Engineer: The target is ornithine carbamoyltransferase from Enterobacteriaceae: MEIQIMDLYTLIMKAMSTTYSLGSNDCNIMALQVIDLRAGTGWEQVAKYKTIKQGIKQLKELGYISTGDIVREYSDEVTHPIDGDIWIDSENPLIMGVVFSNRLVGVNTEHNEFKLIAIPLDGKFYRVRKYNG

The starting binder is a nanobody: QLQLQESGPGLVKPSETLSLTCTVSGGSVSKGPVIWGWIRQPPGKGLEWIGHILYGRPPKYNPSLENRVTISVDTSKNQFSLKLSSVTAADTAVYYCARLNLTGGDGVSFDYRGQGTLVTVSS

Modelled complex:
């Protein structure tokens, strides 16, 4: 089954129209929202942090090193990305984005803002598995 | 409505293993991200965190107990369990299973808890 396009669109547009903010509206939170949409989980309700250090402590309490570990656990790696796939940077697993409209909804490290950018040539793409029971 | 119910023997002999099971209804033990945990309250004392598990990840345990504690999940029965080995009188307490909140490493916080079961360690 495929992800509902309108639900992904709503998720992306809300993220991009809201102020970028660690723990409430950042690239890791957006990735968790995509997992919630596809897998029917409640990651967004659990991830409540104001600093990167606090977020890392929460991940450690759950038994993860990074949000990327969560993405990989719920996903299959893919080579040809489609809308809704999650990209993770090869060097920094905290840098990620969501494929949408043949672009990447990601963040510019200089400004900490969501932007539609070209899909990167490096890194890896992950497709969240739908949870059917 | 999510409900949790402890079950297991209320009397355990010293040096033996305390074994409790928590049956979850109205939710799934395997649907993350939810931490399922065990807490206890010894007579006249506060709540003590024993450990917890997010399904699919290694469990986390109170360092003071980690040598003796095993927490596991049985998805086929929608249960999670506690085993505490080599018990002594100090392990006498009311044991609760719970759905725990993240605390950042300190304290005990939960949004759902069982009614609790008294376990007495006695010859």

Where do they meet?

Analyst: Mainly along target residues 40 to 64, a stretch of helices and loops, numbering each chain sequentially rather than by antibody convention. In CDR1, P33 rests against target G42, W43 and V46, and K31 hydrogen-bonds to the target's G40 backbone. In CDR2, L54 lies against target L62 and Y64, while H52, R57 and K60 hydrogen-bond to the backbones of target E61, G63 and K60, respectively. In CDR3, L102 contacts target V46, Q58, E61 and L62, and T103 and G104 hydrogen-bond to target E61. All structures and binding effects here are computed, not measured.

Engineer: With that design as the template, what does S30V do?

Analyst: It is predicted to be neutral. Neither serine nor valine at this CDR1 position makes a lasting target contact, and the template is unchanged.

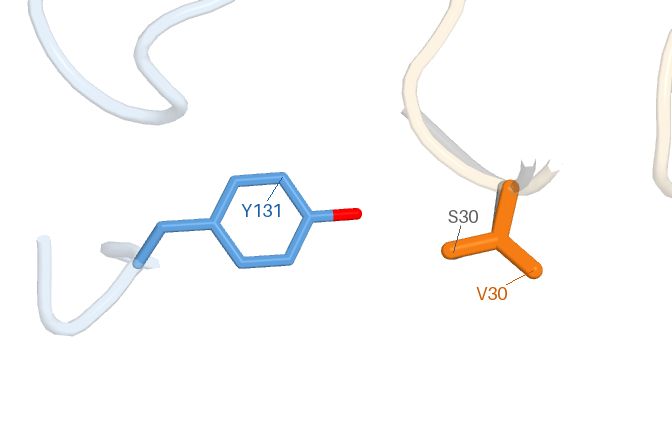
S30V with target Y131, showing the old side chain in gray, the new one in orange and the target in blue. The close-ups each come from a single predicted structure, whose polar contacts are dashed; the text follows the consensus of the predictions, so the two can differ.

Engineer: What about the binder's K60Y, in CDR2?

Analyst: Predicted affinity increases. Lysine's hydrogen bond to the target's K60 backbone gives way to tyrosine packing against target E61. The ring's broad surface may outweigh the losses, which also include binder T103's bonds to E61 and binder L102's contact with target V46. This variant becomes the template.

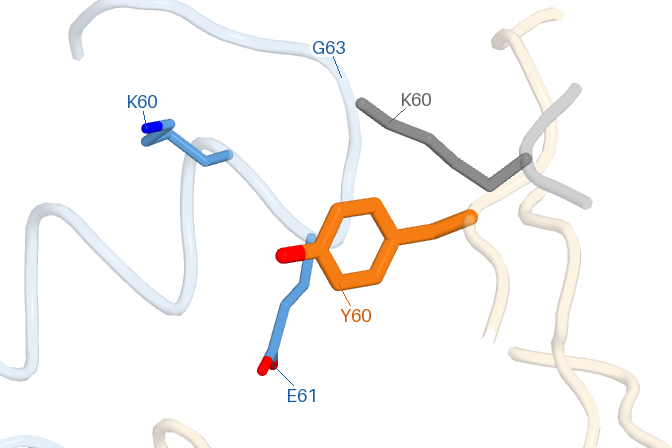
Binder K60Y with target K60, E61 and G63.

Engineer: And H52Y, in the same loop?

Analyst: It is predicted to be strongly deleterious. Histidine bonds to the backbone of target E61, whereas the tyrosine variant cannot be placed reliably. The longer side chain probably doesn't fit that bond's geometry.

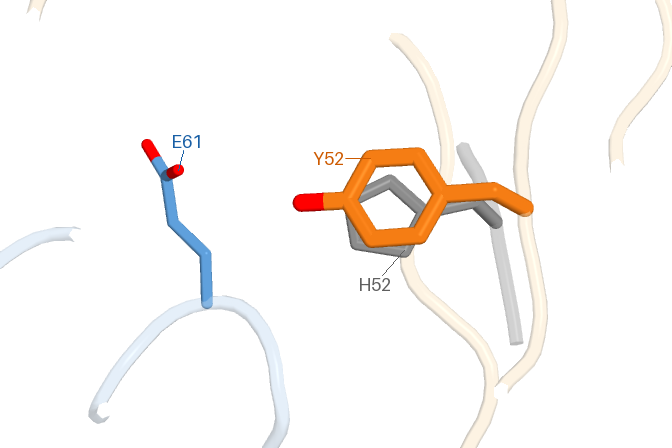
H52Y with target E61.

Engineer: How does Y60R fare?

Analyst: Predicted affinity is far lower. The ring that lies against target E61 is gone, and the binding arrangement becomes uncertain. A positive charge near that glutamate is apparently no substitute.

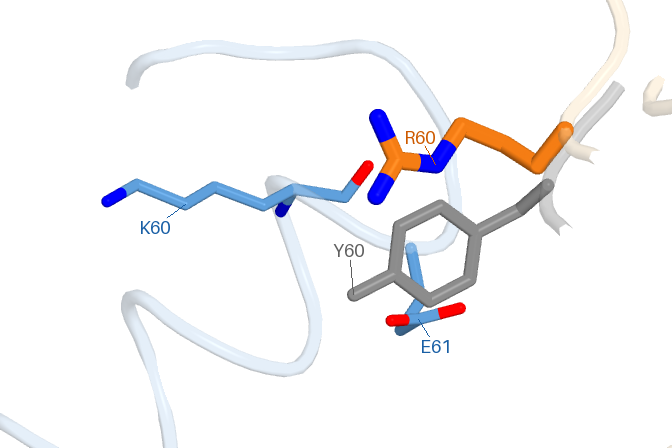
Y60R with target K60 and E61.

Engineer: What happens with I35W, in CDR1?

Analyst: It underperforms badly in silico. Isoleucine sits against target L62, and tryptophan yields no dependable complex. Its bulk plausibly crowds a close hydrophobic fit.

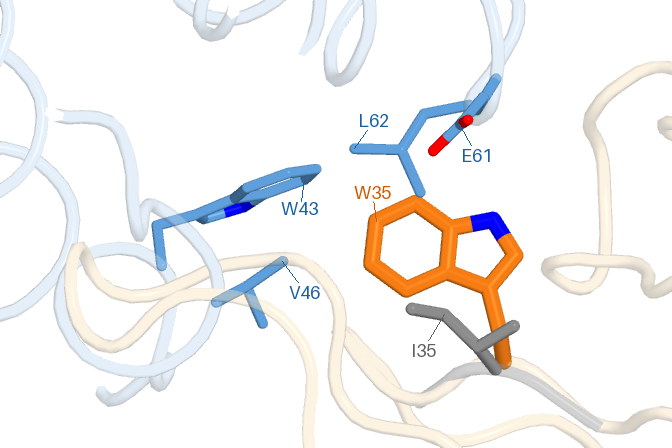
I35W overlaid on the template's pose, with target W43, V46, E61 and L62.

Engineer: And Y60V?

Analyst: That is predicted to be harmful. The variant's placement is unclear, but a short, branched valine probably cannot cover target E61 as tyrosine does.

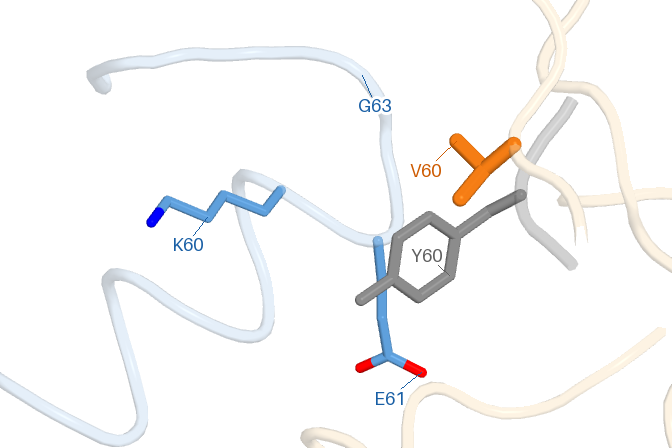
Y60V with target K60, E61 and G63.

Engineer: What does G105D do in CDR3?

Analyst: Predicted affinity decreases sharply. Glycine only grazes target K57, and the aspartate variant has no trustworthy bound structure, so the contacts don't explain the drop.

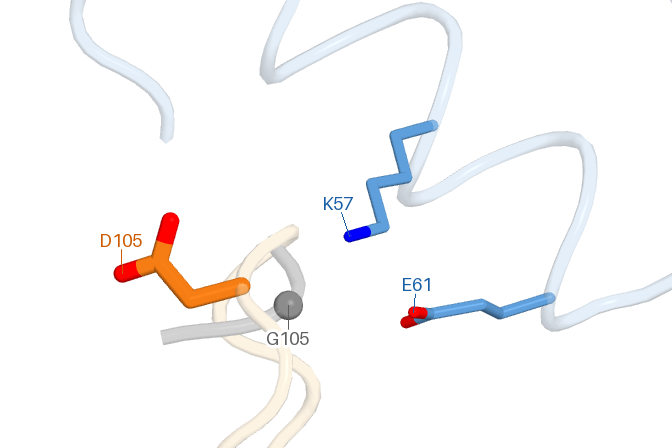
G105D with target K57 and E61.

Engineer: How about R57V, in CDR2?

Analyst: It is predicted to be very harmful. Arginine hydrogen-bonds to the backbone of target G63 and lies along G63 and Y64. With valine the binding mode is unresolved, presumably because it has neither the reach nor a side-chain donor.

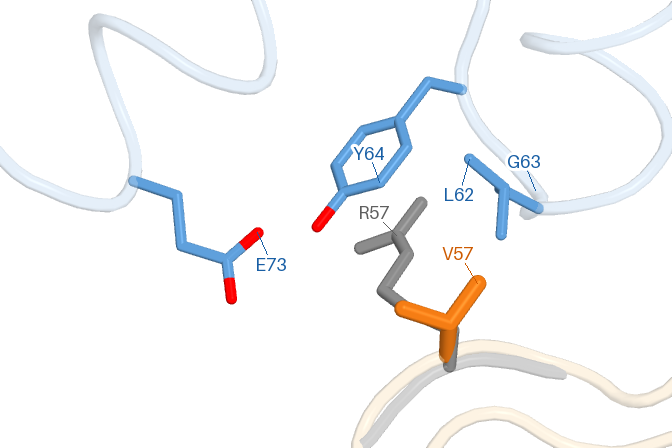
R57V overlaid on the template's pose, with target L62, G63, Y64 and E73.

Engineer: And K31I, in CDR1?

Analyst: Predicted affinity is lower. In this template lysine merely brushes target Y131, and the isoleucine variant cannot be positioned with confidence. So faint a contact leaves the cause open.

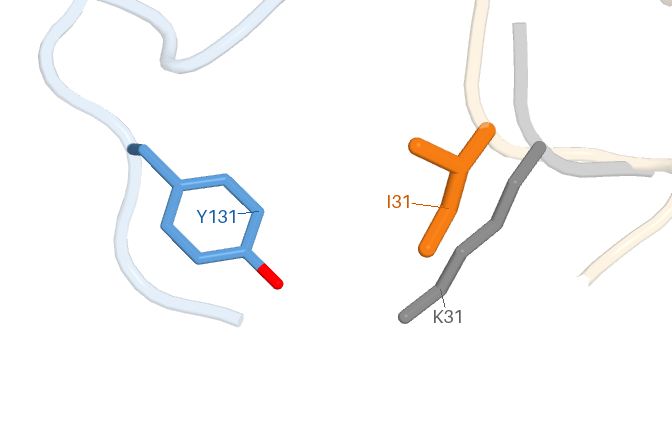
K31I with target Y131.

Engineer: What about L102F, in CDR3?

Analyst: It outperforms the template by a wide margin in silico. Leucine here contacts target Q58 and L62, while phenylalanine also reaches V46, K48 and E61. The larger ring seems to fill a surface formed by hydrophobic residues and the carbon stems of polar ones. Binder R57 also gains a salt bridge to target E73. The template now carries K60Y+L102F.

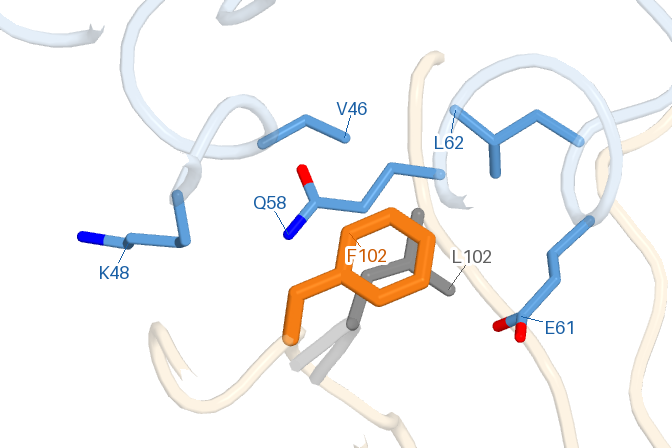
L102F with target V46, K48, Q58, E61 and L62.

Engineer: How does F102T compare?

Analyst: Predicted affinity falls steeply. Threonine still touches target Q58, E61 and L62 and hydrogen-bonds to Q58, but loses V46 and K48, while binder I35 loses target L62. The backbones of binder T103, G104 and G105 gain hydrogen bonds to target E61, yet these apparently cannot replace the ring's packing.

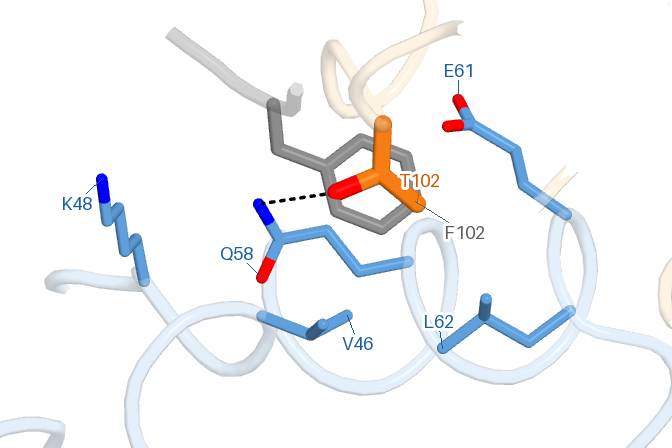
F102T with target V46, K48, Q58, E61 and L62.

Engineer: And Y60N?

Analyst: It underperforms in silico. Asparagine still contacts target E61, which suggests that the size or aromatic character of the touching surface matters.

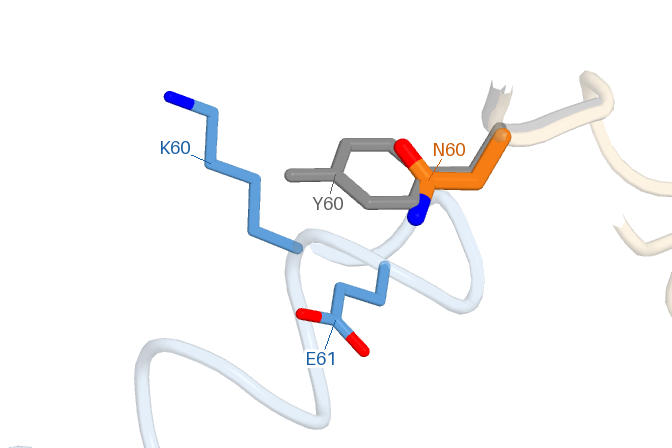
Y60N with target K60 and E61.

Engineer: What does G104Y do in CDR3?

Analyst: It is predicted to be beneficial. Glycine only skims target K48 and Q54. Tyrosine lies against the target loop at K48, Y49 and K50, and its backbone hydrogen-bonds to Q54. That added surface likely outweighs the loss of binder R57's salt bridge to target E73. The mutation joins the template.

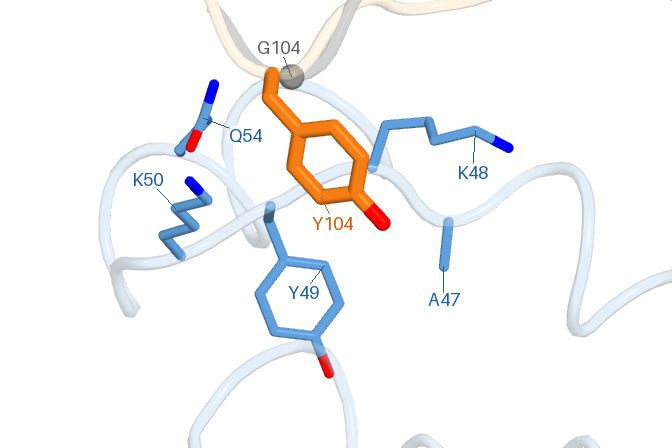
G104Y with target A47, K48, Y49, K50 and Q54.

Engineer: And V108Y, further along CDR3?

Analyst: Predicted affinity is about the same. Valine has no persistent target contact, and tyrosine adds a hydrogen bond to target E61, perhaps only replacing bonds to water. The template keeps valine.

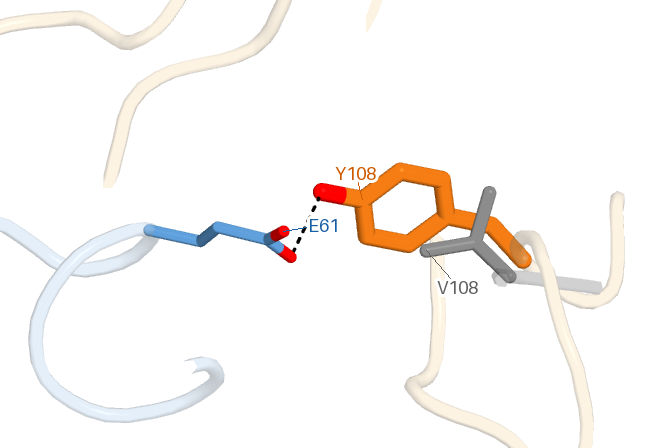
V108Y with target E61.

Engineer: What does F102T do with binder Y104 present?

Analyst: It is again predicted to be strongly deleterious. The ring spanning target V46, K48, Q58, E61 and L62 is removed, and no reliable complex emerges. The nearby tyrosine does not appear to compensate.

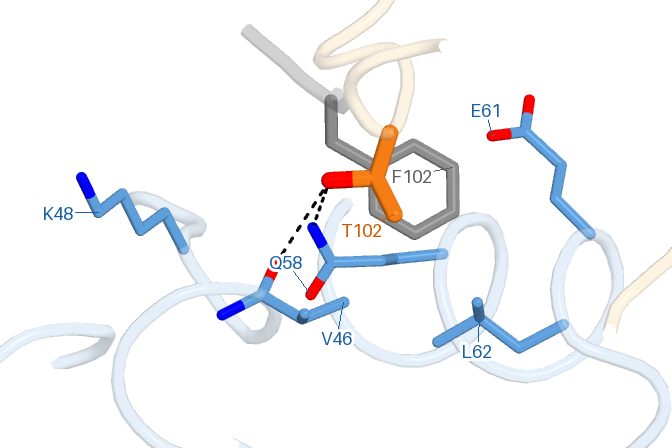
F102T with target V46, K48, Q58, E61 and L62.

Engineer: And G105D on this template?

Analyst: Here it is predicted to be harmless. Glycine and aspartate both make only glancing contact with target Q54. The earlier penalty may vanish because CDR3 sits differently with L102F+G104Y, though neither mutation can be credited alone. The template keeps glycine.

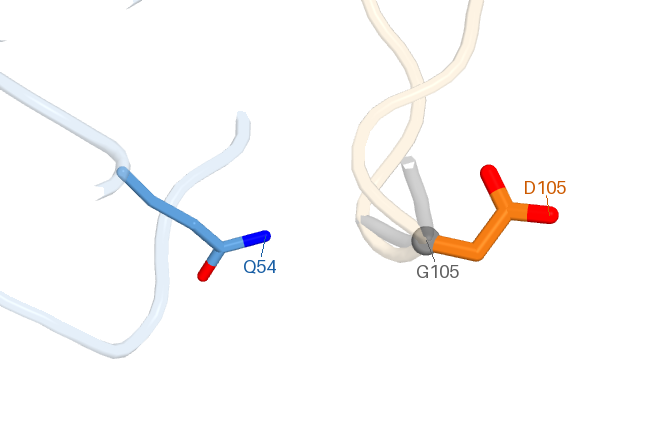
G105D with target Q54.

Engineer: What about F102S?

Analyst: Predicted affinity is much lower. Serine holds none of phenylalanine's contacts, and binder Y104 also loses its packing against target K48, Y49 and K50. This suggests that F102 both grips the target and positions the rest of its loop.

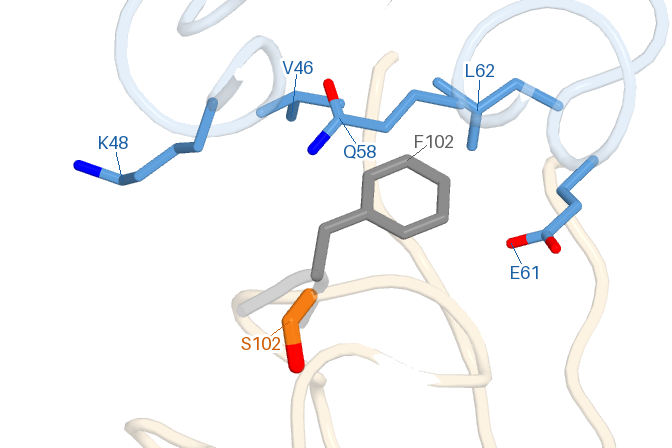
F102S with target V46, K48, Q58, E61 and L62.

Engineer: Which variant ranks best overall?

Analyst: K60Y+L102F+G104Y, with far higher predicted affinity than the start and a confidently modelled interface: QLQLQESGPGLVKPSETLSLTCTVSGGSVSKGPVIWGWIRQPPGKGLEWIGHILYGRPPYYNPSLENRVTISVDTSKNQFSLKLSSVTAADTAVYYCARLNFTYGDGVSFDYRGQGTLVTVSS

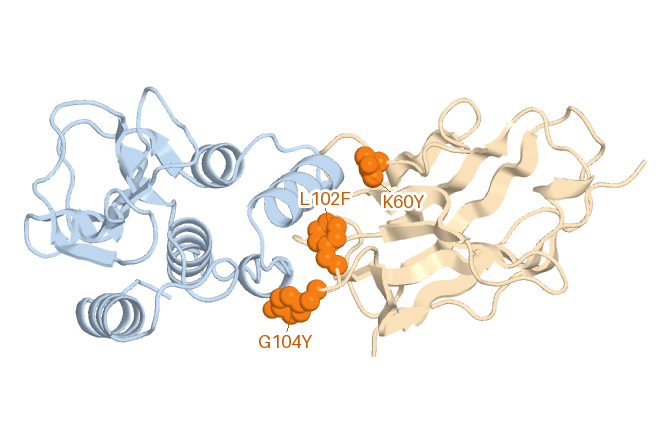
The whole final complex, with the target in pale blue, the binder in pale orange and the K60Y+L102F+G104Y side chains as orange spheres.

Engineer: So what does this target want from a binder?

Analyst: The predictions favor aromatic side chains at three binder positions: above all F102, against target V46, K48, Q58, E61 and L62, then Y104 along target K48 to K50 and Y60 against target E61. Around them they favor a compact hydrophobic I35 against target L62, with H52 and the long R57 hydrogen-bonding to the target backbone at E61 and G63. Binder P33 and L54 add hydrophobic contacts and binder D106 forms a salt bridge with target K57, though no variant tests these.

The predictions disfavor small polar residues at binder position 102, larger rings at 35 and 52, valine at 57, isoleucine at 31, and arginine, valine or asparagine in place of Y60. Aspartate at 105 is tolerated only in some contexts. Overall, they reward well-fitted packing more than extra hydrogen bonds to target E61.